The target is a cupin type-2 domain-containing protein from Pseudomonadota.

Here is its sequence: MEPITLPPNGNAPVIRETEESVAPRGVHLYLHHFSGKLVNAPIQSSRFTIDPDCATDEDRHAVNEIWFISGGDLDVFYDGTWHAVKNGDSLYFAPWRPHLARNTGTAQVQVFSVWWA

And here is our starting minibinder: NNNDGFFSRREQQLMLKYLRERVAAEHGGLSPAEVRRRAREAYEGMPWQQRQFLLPEAEAAERARQ

Folding the sequences together gives this model.
């Protein structure tokens, strides 16, 4: 039985990161460049890290956003309430609800963010 | 203050100007007020990470106008 034959795909599967310098102090942003790779991609994403004793600024936006947390714990403000968030947790931020994160720990914390309309 | 905690006021204004130009190009016949409204909605709808893609294009467009 012949395997299914696919047309050549000219796209390598790797989405490279680029580090950006325009971010709050102690927050380091790495963008995922999907353009040219995905047609009608349903999501966008980035990775950012928060150094000890640093925080993101407050944000709010029309899109849905999920964070996946690794490397440590965070305190996360969401829609008027602070939440203690553990290594490995995920967060969902609904449209327009304000949110920010603080790293009050001793290790850099990594966040993978995904957002969609 | 002149930034949203991620971008300076100048950077924000450049991105908004660029978005107005794109809205006007994509939708002929809109009033200037409607162009501004749509550009602000697009801007405010983006998370700060997404705006990082926009800023270099907005800066390049400004240099081309100079």
């Amino acid at each position: 039985m012949e395997p299914i034959t696919l047309p050549p795909n000219g796209n390598a599967p790797v989405i490279r990161e680029t580090e950006e310098s325009v971010a709050p102090r102690g927050v380091h942003l790495y963008l995922h460049h999907f353009s040219g790779k995905l047609v009608n991609a349903p999501i966008q994403s980035s990775r950012f890290t928060i150094d000890p004793d640093c925080a993101t600024d407050e944000d709010r936006h029309a899109v849905n956003e999920i964070w996946f947390i690794s490397g440590g714990d965070l305190d996360v403000f969401y829609d008027g309430t602070w939440h203690a968030v553990k290594n490995g947790d995920s967060l969902y931020f609904a449209p327009w609800r304000p949110h920010l994160a603080r790293n009050t720990g001793t290790a850099q914390v990594q966040v993978f963010s995904v957002w969609w309309a | 203050n002149n930034n949203d905690g991620f971008f300076s006021r100048r950077e924000q204004q450049l991105m908004l100007k660029y978005l107005r130009e794109r809205v006007a190009a994509e939708h002929g016949g809109l009033s200037p007020a409607e162009v501004r409204r749509r550009a602000r909605e697009a801007y405010e709808g983006m998370p700060w990470q997404q705006r990082q893609f926009l800023l270099p294009e907005a800066e390049a467009a400004e240099r081309a106008r100079q």

Every structure and binding outcome we discuss comes from prediction, not measurement.

## Variant 1: positions 5 and 47

We begin by swapping the binder's glycine 5 to asparagine and proline 47 to threonine. Both sit in loops: Gly5 only grazes the target, while Pro47 rests against target His61, Val63 and Trp115. Predicted engagement of the target wanes, so we keep the starting design. No reliable bound structure emerges. Losing the proline's packing is a plausible cause, though either swap could contribute.

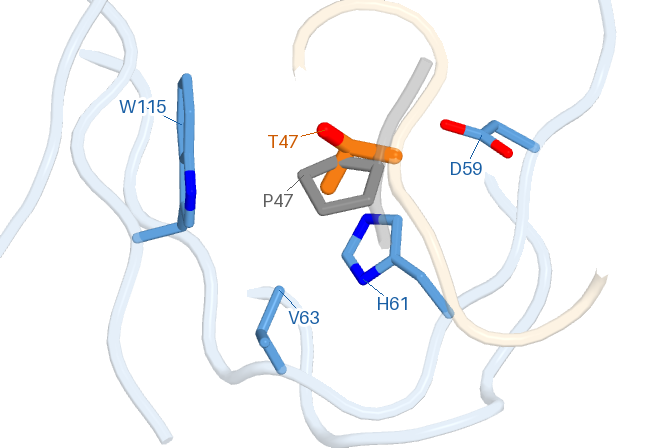
Proline 47 to threonine, with the old side chain gray, the new one orange, and target Asp59, His61, Val63 and Trp115 blue. Each close-up shows one of several predicted models, with close polar atoms joined by dashes; some don't hold up in repeat predictions, and the text doesn't count them.

## Variant 2: position 50

Now take glutamine 50 to tyrosine, in the binder's third helix, where the glutamine lies against target Trp115 and hydrogen bonds to it. Modelled binding is weaker than that of the running best. The variant's placement is uncertain, but a bulky ring probably cannot reproduce the slender amide's bonding geometry.

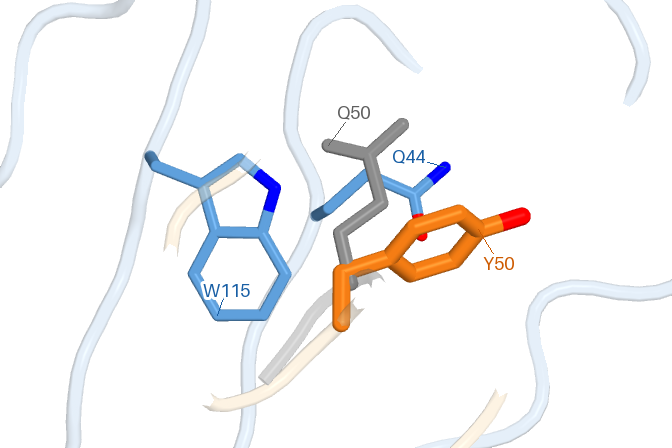
Glutamine 50 to tyrosine, beside target Gln44 and Trp115.

## Variant 3: positions 7 and 49

Here we swap phenylalanine 7 to leucine and glutamine 49 to histidine. Phe7 brushes target Val22 from a loop. Gln49, in the third helix, contacts target Leu29, Ser46 and Trp115 and hydrogen bonds to Glu65 and Ser113. Relative to the running best, this pair is predicted to bind worse. Without a dependable pose, we can only suspect that histidine fails to reach both polar partners.

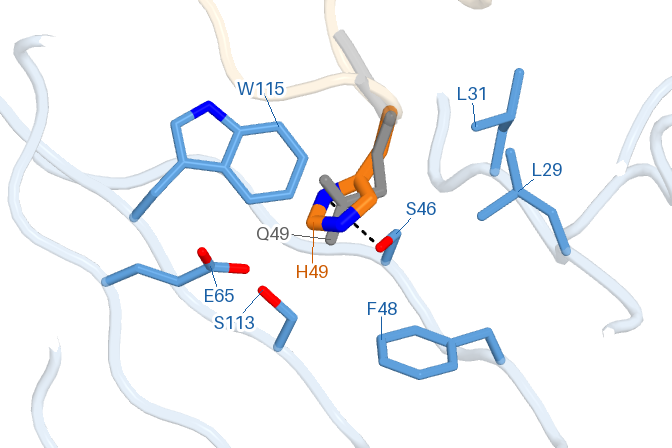
Glutamine 49 to histidine, among target Leu29, Ser46, Glu65, Ser113 and Trp115.

## Variant 4: position 53

Next is phenylalanine 53 to methionine, in the third helix, where the ring meets target Leu31 and His33. Against the target, the methionine form is predicted to perform better than the running best, and we carry it forward. Met53 touches target Leu31 and Trp115, while binder Glu44 loses its packing against target Trp96. A flexible hydrophobic chain may settle more easily into this particular arrangement.

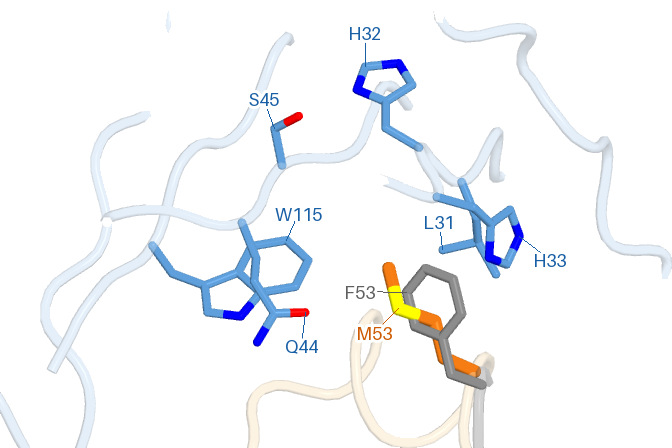
Phenylalanine 53 to methionine, near target Leu31, His33 and Trp115.

## Variant 5: positions 49 and 53

Consider glutamine 49 to arginine with methionine 53 to tryptophan. Gln49 bonds to target Glu65 and Ser113, and Met53 leans on target Leu31 and Trp115. Computed engagement falls sharply, and we keep neither swap. No convincing complex forms in the model. Both replacements are larger, so crowding is a reasonable guess.

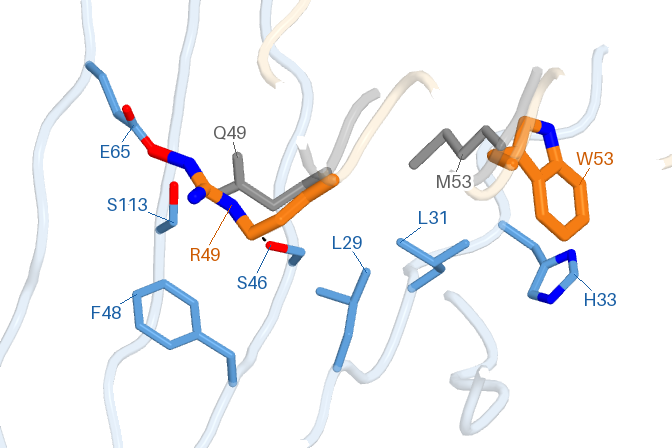
Glutamine 49 to arginine and methionine 53 to tryptophan, with target Leu29, Leu31, Glu65 and Ser113.

## Variant 6: positions 44 and 45

In the second helix, we swap glutamate 44 to aspartate and glycine 45 to alanine. Glu44 only skims target Arg60, His61 and Trp96, while Gly45 shares a backbone hydrogen bond with target Ala62. Predicted binding is far stronger than that of the running best, so both swaps stay.

Asp44 now makes the backbone bond to Ala62 and rests against Trp96, leaving Ala45 with little contact. Perhaps the shorter acid fits more snugly while alanine steadies the helix, but we cannot divide the credit.

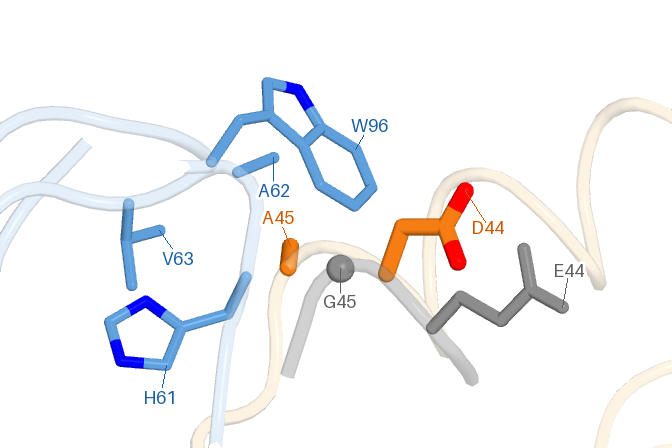
Glutamate 44 to aspartate and glycine 45 to alanine, beside target His61, Ala62, Val63 and Trp96.

## Variant 7: positions 25 and 45

Now try alanine 25 to glutamate and alanine 45 to glycine. Ala25, in the first helix, has no lasting target contact, and Ala45 lightly touches target Ala62 and Val63. Relative to the running best, this variant is expected to bind worse, so both alanines remain. Glu25 makes no steady contact, and Gly45 regains its backbone bond to Ala62. Contacts don't explain the decline, though glycine may loosen the helix.

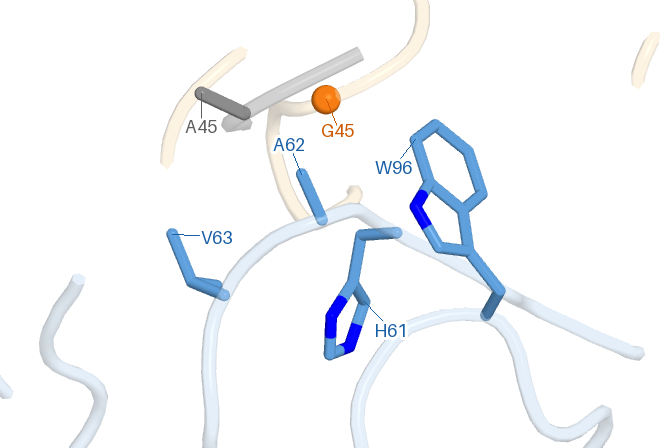
Alanine 45 to glycine, near target Ala62 and Val63.

## Variant 8: positions 44 and 47

Here we have aspartate 44 to leucine and proline 47 to serine. Asp44 engages target Ala62 and Trp96, and Pro47 covers target His61, Val63 and Trp115. This form performs worse than the running best in the prediction, and we set it aside.

Leu44 makes only glancing contact, and Ser47 retains just His61. Some packing shifts elsewhere, and binder Gln50 loses its hydrogen bond to target Trp115. Together, the swaps seem to unseat neighbouring residues too.

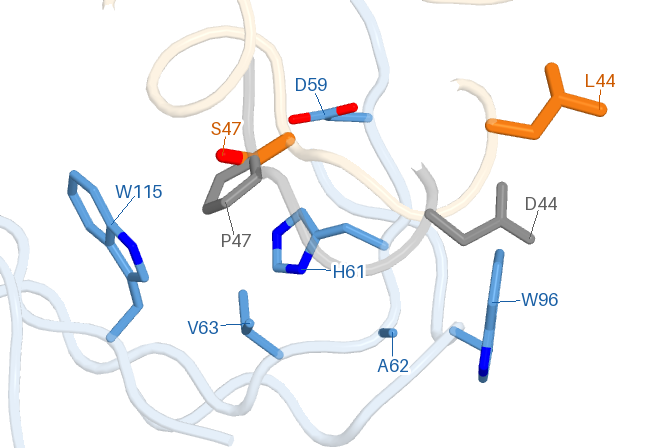
Proline 47 to serine and aspartate 44 to leucine, with target His61, Ala62, Val63, Trp96 and Trp115.

## Variant 9: aromatics at 44 and 47

What about aspartate 44 to tyrosine and proline 47 to tryptophan? The old residues meet that same target loop, from His61 to Val63, along with Trp96 and Trp115. Modelled engagement drops steeply, and the running best stands. There is no trustworthy pose, but these rings may be too large where the chains approach so closely.

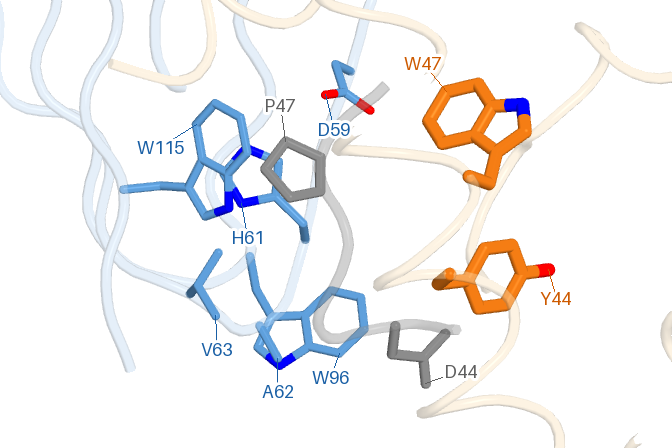
Proline 47 to tryptophan and aspartate 44 to tyrosine, laid onto the earlier design's pose beside target His61, Val63, Trp96 and Trp115.

## Variant 10: positions 6 and 48

We now swap phenylalanine 6 to asparagine and tryptophan 48 to lysine. Phe6, in a loop, contacts target Pro24, Thr56 and Asp57. Trp48, in the third helix, nestles against the target's Val27, Leu29, Phe48 and Asp59, and its backbone bonds to that aspartate. Computed binding is far weaker than that of the running best, so neither swap stays. The binder finds no definite placement, plausibly because a charged lysine suits this largely hydrophobic patch poorly.

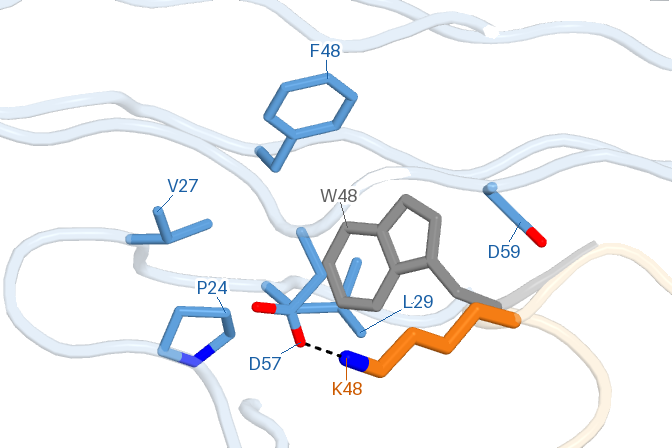
Tryptophan 48 to lysine, among target Val27, Leu29, Phe48 and Asp59.

## Variant 11: position 53

Next comes methionine 53 to phenylalanine. At this point the methionine touches only target Leu31. Relative to the running best, phenylalanine is predicted to bind better, and we adopt it.

The ring now reaches target Thr18, Ser21, Leu29 and Leu31, although binder Phe6 and Gln52 let go of target Pro24 and Val22, respectively. Notice that the earlier preference has reversed. The intervening swaps at 44 and 45 may have repositioned the helix, offering the ring a different seat.

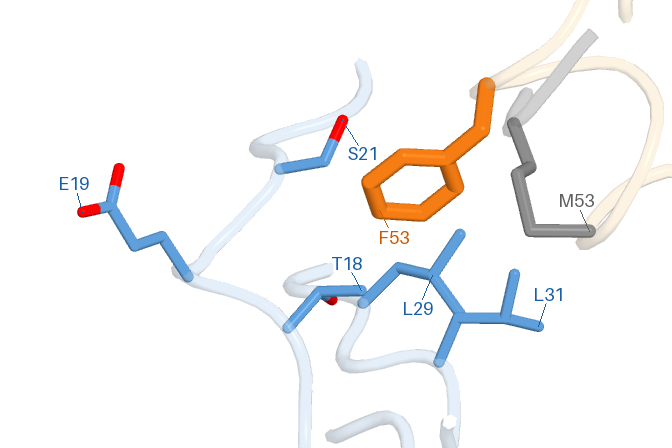
Methionine 53 to phenylalanine, beside target Thr18, Ser21, Leu29 and Leu31.

## Variant 12: positions 3 and 6

In the binder's opening loop, we swap asparagine 3 to serine and phenylalanine 6 to glycine. Asn3 has no stable contact, while Phe6 lies along target Thr56 through Asp59. This form is modelled to perform better than the running best, and both swaps go forward.

Ser3 hydrogen bonds to target Glu58 and touches Arg60, while Gly6 makes little contact. Binder Gly5 gains a backbone bond with Glu58, and binder Arg51 forms a salt bridge with target Asp59. Removing the ring may make room for these polar interactions, though neither swap is tested alone.

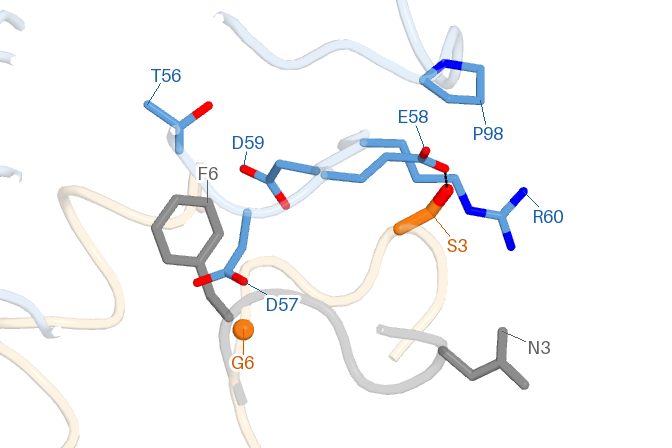
Phenylalanine 6 to glycine and asparagine 3 to serine, along target Asp57, Glu58, Asp59 and Arg60.

## Variant 13: positions 3 and 48

Take serine 3 to isoleucine with tryptophan 48 to lysine. Ser3 bonds to target Glu58, and Trp48 covers target Val27, Leu29 and Phe48. Predicted engagement wanes greatly, and we discard both swaps. No bound arrangement is credible. Isoleucine lacks serine's hydroxyl, and another steep loss involving Lys48 suggests, without isolating it, that the tryptophan matters.

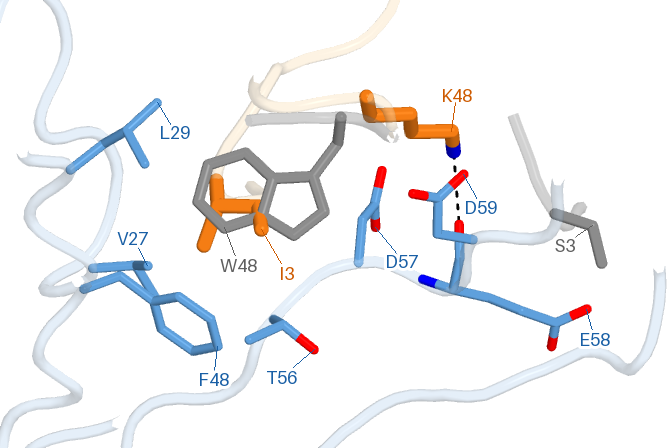
Tryptophan 48 to lysine and serine 3 to isoleucine, with target Val27, Leu29, Phe48 and Glu58.

## Variant 14: positions 47 and 51

Here the swaps are proline 47 to glycine and arginine 51 to asparagine. Pro47 sits against target His61, Val63 and Trp115, and Arg51, in the third helix, pairs with target Asp59. Expected binding is much weaker than that of the running best, which we retain. The pose is unresolved, but losing both a rigid ring and a complementary charge could account for this.

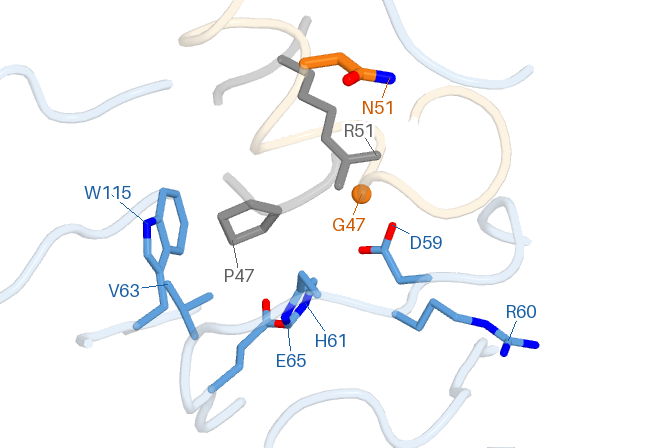
Proline 47 to glycine and arginine 51 to asparagine, near target Asp59, His61, Val63 and Trp115.

## Variant 15: position 5

Now consider glycine 5 to lysine, at a loop position whose backbone bonds to that of target Glu58. Relative to the running best, it is predicted to bind far worse, so glycine stays.

Lys5 forms a salt bridge with target Asp59 and bonds to the backbone of Arg60. However, the backbone bond to Glu58 disappears, and binder Ser3 loses its hold on Glu58 and Arg60. The new charge pair apparently cannot repay the disruption of the loop.

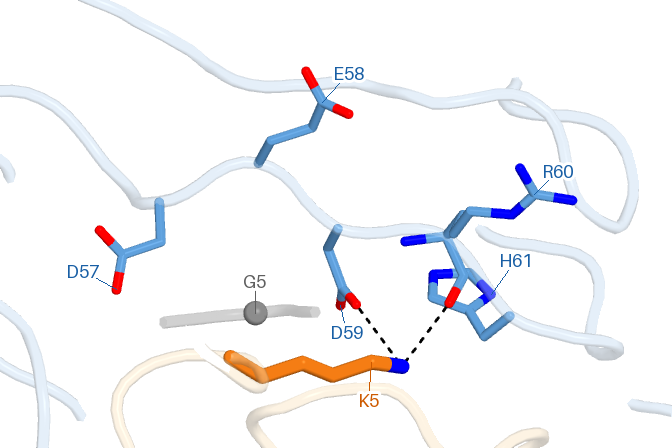
Glycine 5 to lysine, beside target Glu58, Asp59 and Arg60.

## Variant 16: position 47

We swap proline 47 to tyrosine, replacing the ring that meets target His61, Val63 and Trp115. The tyrosine form is computed to perform far worse than the running best, and proline stays. No reliable complex emerges. Replacements both small and large accompany losses here, suggesting that proline's compact shape and constrained backbone matter.

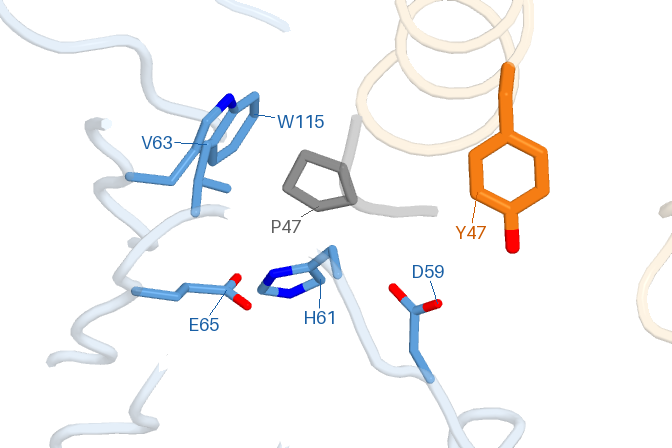
Proline 47 to tyrosine, laid onto the earlier design's pose near target His61, Val63 and Trp115.

## What the predictions favor

The best design overall is this one: NNSDGGFSRREQQLMLKYLRERVAAEHGGLSPAEVRRRAREAYDAMPWQQRQFLLPEAEAAERARQ

It carries asparagine 3 to serine, phenylalanine 6 to glycine, glutamate 44 to aspartate and glycine 45 to alanine. Its interface is confidently modelled, and it is predicted to bind far better than the start.

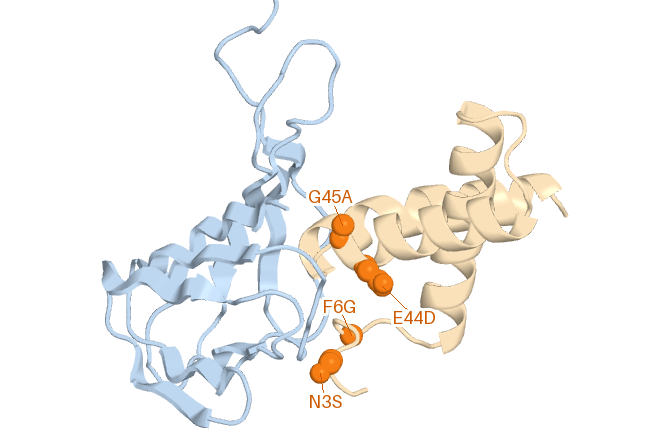
The whole final complex, with the target pale blue, the binder pale orange, and side chains that differ from the start as orange spheres.

So what does this target want? The predictions favor an interface centred on binder positions 47 to 53. That means proline at 47, tryptophan at 48 against the hydrophobic strand residues, and glutamines at 49 and 50 to hydrogen bond with target Glu65, Ser113 and Trp115. Arginine at 51 complements target Asp59. Position 53 suits a hydrophobic side chain, with phenylalanine preferred over methionine once Asp44 and Ala45 are present.

Around that centre, they favor small residues that let backbones meet: binder Asp44 and Ala45 by target Ala62, and binder Ser3, Gly5 and Gly6 by target Glu58. They argue against replacing Pro47, putting a charge at 48, enlarging either glutamine, or trading the opening loop's hydrogen bonds for a salt bridge at position 5.